# Designing a minibinder against a Flavobacteriaceae RNA polymerase sigma subunit

Target, RNA polymerase subunit sigma from Flavobacteriaceae: MHQSDLIQLVKRCKKHNQIAQIAIYDLFFEAMYNTAFRIVQQQDLAEDITQDAFIIAFSKVTSLQEEITFPKWLKQIVVNKSLTHLKQKKRFYPLDVEKLNSTIDDEYDHEFDTTNIRVQKIIKTINSLKDNYRILLTLHYIEGYDYEEIVEITGFTHTNCRTLISRAKSSLRKKLDKCQTIAI

Starting minibinder: MSEVAKILDEFREKFEEILKKQNRNYLLRFELVFIGDEERIEGTSLEKIKKALRVFRNDFLKGFKAETEEQKEIREKFLKAFNELMEKLDKLD

Structure prediction before any mutation:
Amino acid sequence: MHQSDLIQLVKRCKKHNQIAQIAIYDLFFEAMYNTAFRIVQQQDLAEDITQDAFIIAFSKVTSLQEEITFPKWLKQIVVNKSLTHLKQKKRFYPLDVEKLNSTIDDEYDHEFDTTNIRVQKIIKTINSLKDNYRILLTLHYIEGYDYEEIVEITGFTHTNCRTLISRAKSSLRKKLDKCQTIAI
Amino acid sequence: MSEVAKILDEFREKFEEILKKQNRNYLLRFELVFIGDEERIEGTSLEKIKKALRVFRNDFLKGFKAETEEQKEIREKFLKAFNELMEKLDKLD
Repeated sequence: MHQSDLIQLVKRCKKHNQIAQIAIYDLFFEAMYNTAFRIVQQQDLAEDITQDAFIIAFSKVTSLQEEITFPKWLKQIVVNKSLTHLKQKKRFYPLDVEKLNSTIDDEYDHEFDTTNIRVQKIIKTINSLKDNYRILLTLHYIEGYDYEEIVEITGFTHTNCRTLISRAKSSLRKKLDKCQTIAI
Repeated sequence: MSEVAKILDEFREKFEEILKKQNRNYLLRFELVFIGDEERIEGTSLEKIKKALRVFRNDFLKGFKAETEEQKEIREKFLKAFNELMEKLDKLD
């Protein structure tokens, strides 16, 4: 989509234009759903989070200063809601029921683009990691948040973020070495 | 820290800046292979490291979409930084 077309759609959303809201929803729903799914790993929950995020976004879009920032702003709403749900779920699980949170359905791989298969293997393998490792690698490397943003989003300290990301990469490296994906 | 490891780390920083939060999966791939395992890098011949770097370059060029002017600029900055990386490594021979 052309950058100017996005700006016009968002401006129309600020005026409560329902046709523009539907166009924005159709344009971004799949990307936002996939963001939520990578965090919560449950299809029905990711769908609910995504729909709620659009409702919030359309109710608050008039406060958005620059229309071009709408996709990043919408993603932030999705990420925040996704992490809130994970925090609540962890309060209900005594500790570490990771095998219960293991593989959610094959739909997760559906967005396979035409890029390097090795990259897709790395991303798929991230989904098998412990929740903290998966979330931090997803936020930093897939969703593009820097360390300052991750600290604000997750509540980890800057030092803990760096340490946990380093450990997450070591864990990921071990799993990938088995497949010769990253061997020199 | 070895000189090869320093040169690789310098490129990693440039690459992250060039990507500007886009396609960071390639940054992760670079880091998994070339960064943070200094013992492996020091135990690997420079020829093997250069070969692995050329594989990485080719994979990035094949997989990175250069459809917009911004994406084309990212590709050009990558190639410039990558060539500088290889020149620095060539000087260690």

Every structure and outcome here is a computed prediction, and none rests on a binding measurement.

## Candidate 1: p.Glu38Asp

Shortening Glu38, in the binder's third helix, to aspartate makes the design rank far worse. The glutamate has no lasting contact with the target, and the variant cannot be placed on the target reliably, so contacts offer no explanation. Aspartate keeps the charge but is less comfortable in a helix, which could unsettle the binder itself. The starting design remains the baseline.

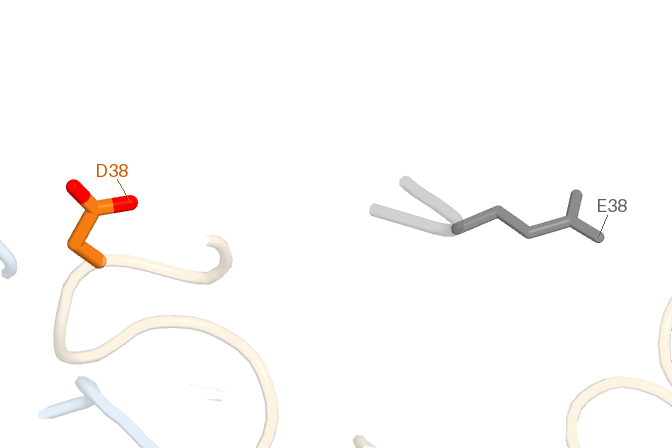
p.Glu38Asp laid onto the earlier pose, with the old side chain gray and the new one orange; target residues, blue in these close-ups, are too distant to appear. Throughout, dashed lines are the polar contacts of just the one model drawn; the text counts only contacts that most of the models share.

## Candidate 2: p.Tyr26Val + p.Leu32Tyr

The calculation strongly disfavors this pair of mutations in the binder's second helix. In the baseline, Tyr26 rests against target Val119, while Leu32 nestles among target Ile122, Lys169, Leu172, Arg173 and Ile182.

The variant has no trustworthy pose. Valine may be too short to replace the ring at 26, or tyrosine too bulky and polar for the leucine's largely greasy site, but the effects cannot be separated. Neither mutation is kept.

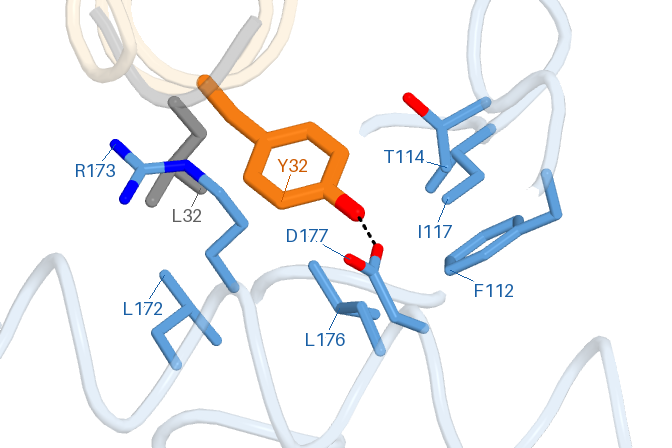
p.Leu32Tyr with target Phe112, Thr114, Ile117, Leu172, Arg173, Leu176 and Asp177.

## Candidate 3: p.Val33Gln

Predicted affinity increases when Val33, in the second helix, becomes glutamine. The valine touches Ile182 and Ile184 in the target's C-terminal tail. Glutamine keeps the Ile182 contact and adds a hydrogen bond to the backbone of target Ala183.

A loop leaves backbone groups free to bond, so a longer side chain with an amide tip plausibly suits this spot. Other contacts appear too: binder Arg40 picks up target Ile184, and binder Tyr26 meets target Asn116. This candidate becomes the baseline.

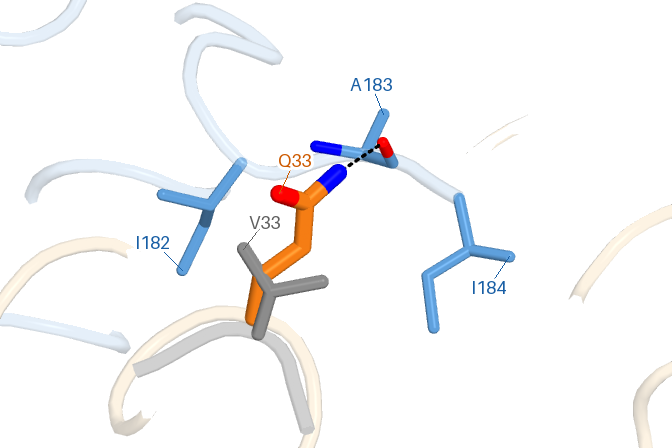
p.Val33Gln beside target Ile182, Ala183 and Ile184.

## Candidate 4: p.Leu27Asn + p.Leu32Tyr

With these two second-helix mutations, the design ranks far below the baseline. Asn27 still touches target Tyr141, as the leucine does, though with less nonpolar surface. Tyr32 keeps target Arg173 and Ile182 but leaves Ile122, Lys169 and Leu172, turning to Ile117 and Leu176 and hydrogen bonding to Asp177.

The new bond may be poor compensation for the leucine's fit. Both candidates with Tyr32 fare badly, which casts suspicion on it, though each carries another mutation. The baseline stands.

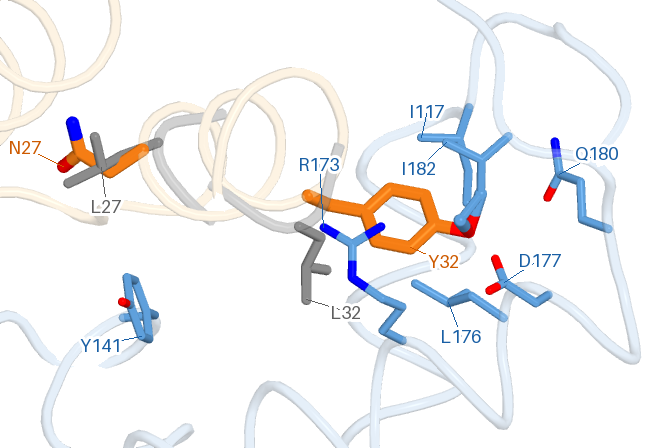
p.Leu27Asn and p.Leu32Tyr with target Ile117, Tyr141, Arg173, Leu176, Asp177, Gln180 and Ile182.

## Candidate 5: p.Glu3Lys + p.Asn58Asp

Reversing a charge in the binder's first helix and adding one in its fourth leaves the ranking about the same. Neither position engages the target before or after, which probably explains the indifference. Binder Arg24 loses its hydrogen bond to the backbone of target Tyr145 at no evident cost. The pair is not carried forward.

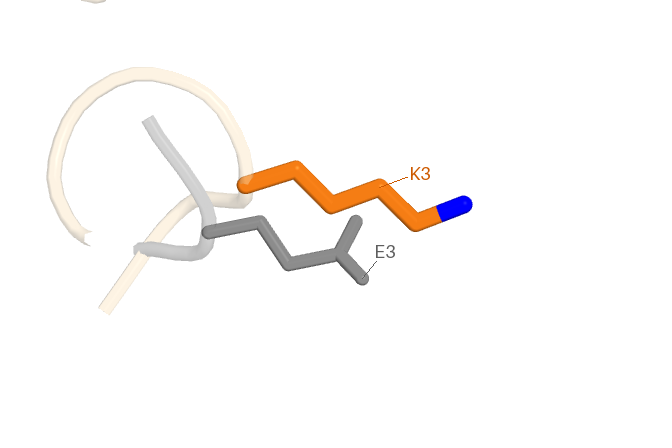
p.Glu3Lys, with no target residue near enough to draw.

## Candidate 6: p.Arg29Asn

Predicted affinity holds roughly steady with asparagine at position 29 of the second helix. The baseline's Arg29 lies against target Ile122 and Arg118, bringing positive charges together. Asparagine keeps Ile122 and trades Arg118 for Val119.

Relief from repulsion might be offset by losses elsewhere, including the contact between binder Leu27 and target Tyr141. The baseline keeps its arginine.

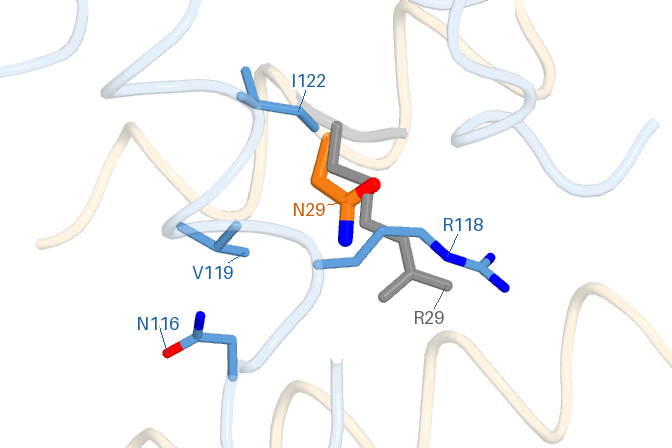
p.Arg29Asn near target Asn116, Arg118, Val119 and Ile122.

## Candidate 7: p.Asn25Pro + p.Gly36Asp

The calculation favors these mutations, which sit at opposite ends of the binder's second helix. Asn25 touches target Val119, whereas Pro25 settles against Phe112 and Ile123. Gly36 only grazes target Arg173, whereas Asp36 forms a salt bridge with Lys169.

Both make chemical sense. Proline offers a nonpolar ring to nonpolar neighbors and is well tolerated in a helix's first turn, while aspartate complements a positive patch. Either or both could account for the gain, which comes despite binder Lys21 losing a salt bridge with target Asp146. Both join Gln33 in the new baseline.

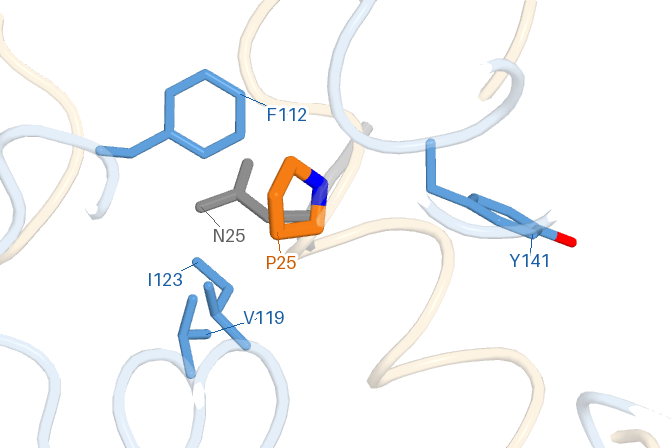
p.Asn25Pro among target Phe112, Val119, Ile123 and Tyr141.

## Candidate 8: p.Lys50Arg

Swapping lysine for arginine in the fourth helix is essentially neutral in the calculation. Neither side chain makes sustained contact with the target and the charge is preserved, so the interface presumably sees little difference. Lys50 stays.

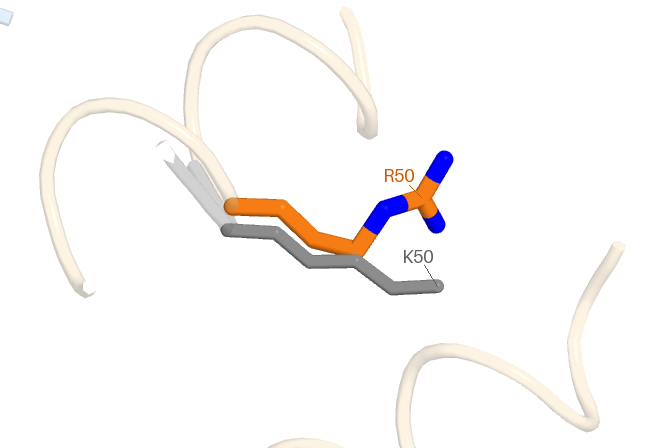
p.Lys50Arg, with no target residue within drawing range.

## Candidate 9: p.Arg40Gly

The design ranks about level with the baseline when Arg40, in the third helix, loses its side chain. The arginine hydrogen bonds to the backbone of target Ile182 and leans on Ile184, and glycine does neither.

These tail contacts may be dispensable, or their loss may be balanced by new hydrogen bonds from binder Arg24 to the backbone of target Gly144 and Tyr145. The mutation is not adopted.

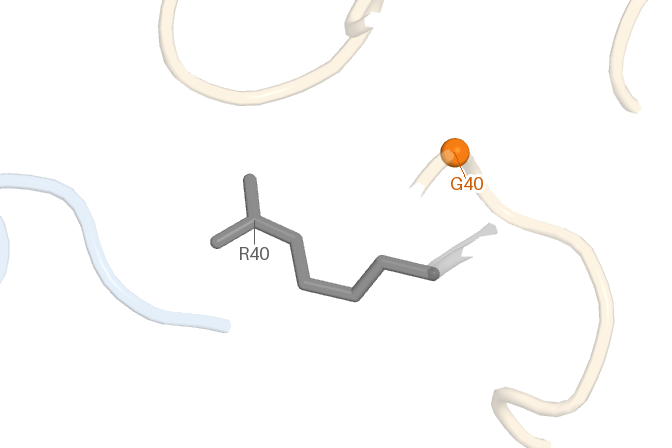
p.Arg40Gly, with the old binder laid onto the new pose and no target residue close enough to show.

## Candidate 10: p.Leu19Ile + p.Arg29Gln

This pair makes no appreciable difference to predicted affinity. Position 19, in the first helix, stays clear of the target with either residue. Gln29 retains target Ile122 but gives up the arginine's hydrogen bond to Asn116 and its contact with Arg118.

As with asparagine earlier, the contact with target Ile122 survives, and position 29 seems not to need a positive charge. The baseline is unchanged.

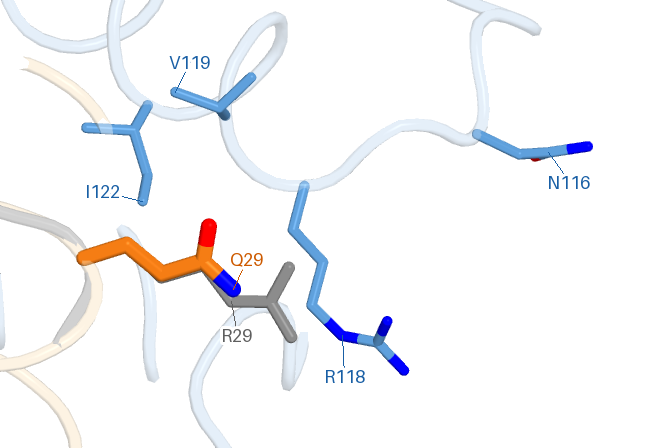
p.Arg29Gln alongside target Asn116, Arg118, Val119 and Ile122.

## Candidate 11: p.Leu27Asp + p.Arg40Ile

Predicted affinity decreases sharply with this combination. Asp27 loses the leucine's contact with target Tyr141, and Ile40 loses the arginine's hold on target Ile182 and Ile184. Binder Pro25 also parts from target Phe112.

Since glycine is tolerated at 40, suspicion leans toward Asp27, a charge in place of a nonpolar side chain. However, isoleucine could cause trouble of its own, and other candidates lose the Tyr141 contact without penalty. Both mutations are dropped.

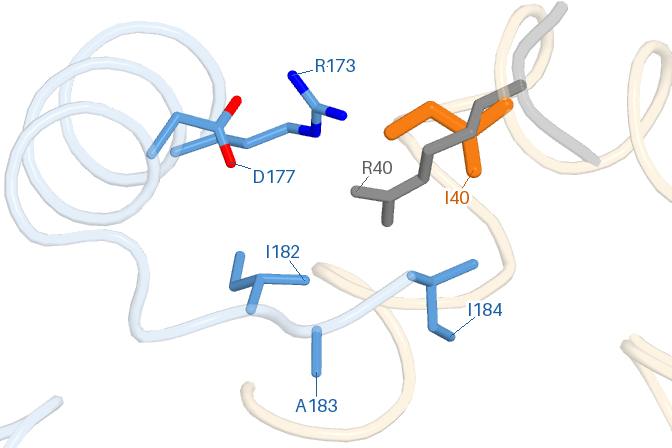
p.Arg40Ile with target Arg173, Asp177, Ile182, Ala183 and Ile184.

## Candidate 12: p.Leu28Tyr

Tyrosine at position 28, within the second helix, ranks much worse. Leu28 fits into a pocket formed by target Ile122, Tyr141, Leu172 and Lys169, whose long side chain is nonpolar up to its tip. Of these, tyrosine keeps only Tyr141, lying instead near target His140, Gly144 and Asp146.

The ring appears too large to sit as leucine does, and binder Lys21 also loses its salt bridge with target Glu149. Leucine is retained.

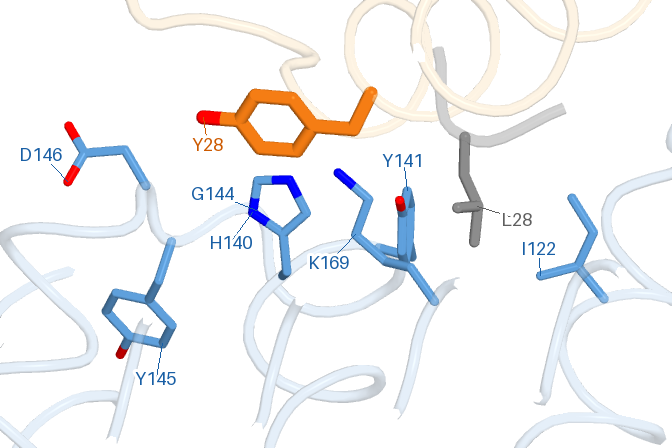
p.Leu28Tyr with target Ile122, His140, Tyr141, Gly144, Tyr145, Asp146 and Lys169.

## Candidate 13: p.Leu28Trp

Tryptophan at the same position is heavily disfavored by the calculation. No dependable pose emerges, so there are no new contacts to compare with the leucine's. The result is consistent with a pocket that accommodates a branched aliphatic side chain better than a broad, rigid ring. The baseline again keeps Leu28.

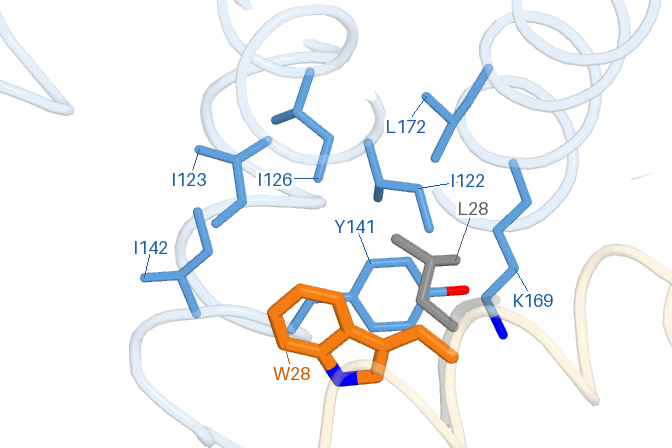
p.Leu28Trp with target Ile122, Ile123, Ile126, Tyr141, Ile142, Lys169 and Leu172.

## Candidate 14: p.Pro25Leu + p.Asp37Glu

These mutations leave the design ranked much like the baseline. Leu25 keeps the proline's partners, target Phe112 and Ile123, adds Val119 and Ile142, and makes a backbone hydrogen bond with Tyr141. In the loop after the second helix, Asp37 only brushes target Arg173. The longer Glu37 rests against it but also approaches the like charge of target Asp177.

Extra packing and new repulsion may cancel, or both may matter little. Position 25 apparently accepts more than one nonpolar shape, but neither mutation is kept.

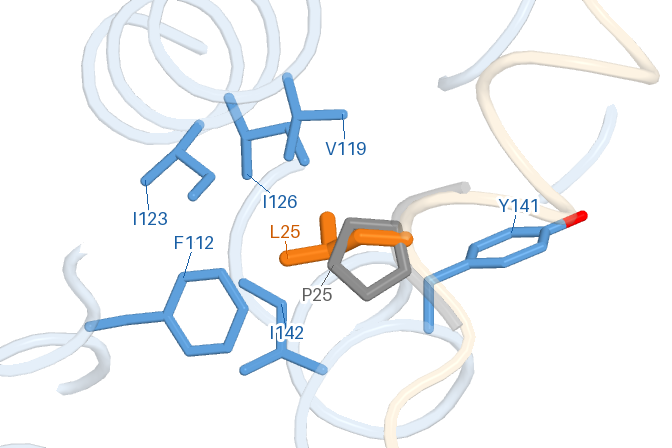
p.Pro25Leu among target Phe112, Val119, Ile123, Ile126, Tyr141 and Ile142.

## Candidate 15: p.Leu28Phe + p.Arg29Gln

A large decrease in predicted affinity follows these neighboring mutations. Phe28 keeps the leucine's pocket contacts and reaches further, to target Ile126 and Leu137. Gln29 preserves the arginine's contacts with target Asn116, Arg118 and Ile122, and adds Val119. Meanwhile, binder Arg24 loses its hydrogen bonds to target His140.

Gln29 is tolerated in candidate 10, so phenylalanine is the likelier cause, in line with the other aromatics at 28. Touching more residues need not mean fitting better, and the ring may crowd the pocket. The baseline stays.

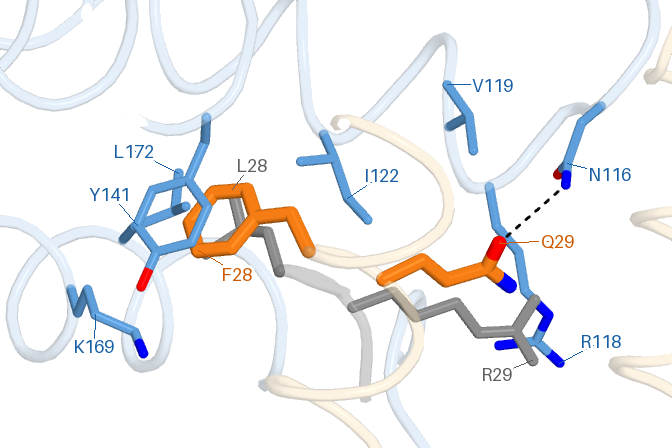
p.Leu28Phe and p.Arg29Gln with target Asn116, Arg118, Val119, Ile122, Tyr141, Lys169 and Leu172.

## Candidate 16: p.Arg24Met + p.Gln33Met

The calculation has no clear preference between these second-helix methionines and the baseline. Met24 stays against target Tyr141 but lacks the arginine's hydrogen bonds to His140. Met33 stays against target Ile182 but lacks the glutamine's bond to Ala183.

Neither polar interaction therefore looks essential, and glutamine's earlier advantage over valine may owe something to length or helix preference, both of which methionine shares. The pair is not adopted.

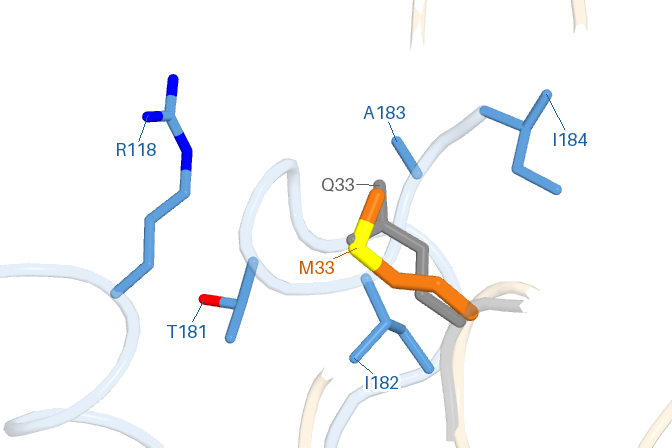
p.Gln33Met near target Arg118, Thr181, Ile182, Ala183 and Ile184.

## The resulting design

The best design is candidate 7, carrying p.Asn25Pro + p.Val33Gln + p.Gly36Asp. It ranks far better than the starting minibinder, and its interface is predicted with confidence.

Final sequence: MSEVAKILDEFREKFEEILKKQNRPYLLRFELQFIDDEERIEGTSLEKIKKALRVFRNDFLKGFKAETEEQKEIREKFLKAFNELMEKLDKLD

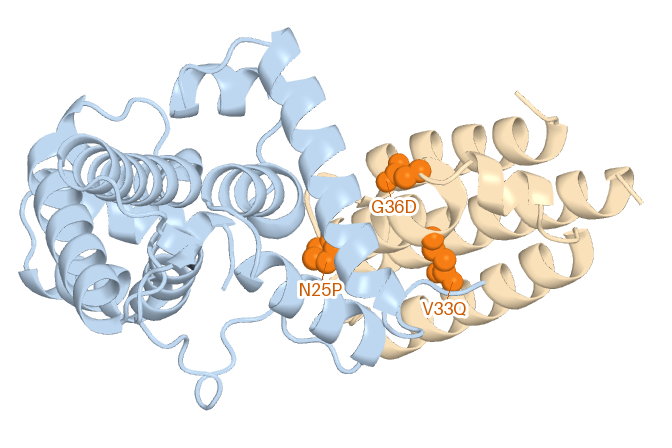
The whole final complex, with the target pale blue, the binder pale orange and side chains that differ from the start as orange spheres.

## What this target wants from a binder

The predictions favor an interface carried by the binder's second helix, with leucines at 28 and 32 against target Ile122, Leu172 and the stem of Lys169. Binder Tyr26 covers target Val119, while Leu27 and Glu31 meet target Tyr141.

Around that core, the favored design has a nonpolar residue at 25, facing target Phe112 and Ile123, and acidic residues at 31 and 36, paired with target Lys169. The gains at 25 and 36 are only seen together. At 33, a long, unbranched side chain against the target's tail appears preferable to valine. Binder position 29 accepts neutral amides, and the contacts of Arg24 and Arg40 seem negotiable.

The clearest thing to avoid is an aromatic ring at 28. Tyrosine at 32, valine at 26, asparagine or aspartate at 27 and isoleucine at 40 also warrant caution, although each appears only in a disfavored pair. Away from the interface most mutations make little predicted difference, but the calculation favors keeping Glu38, where even aspartate is costly.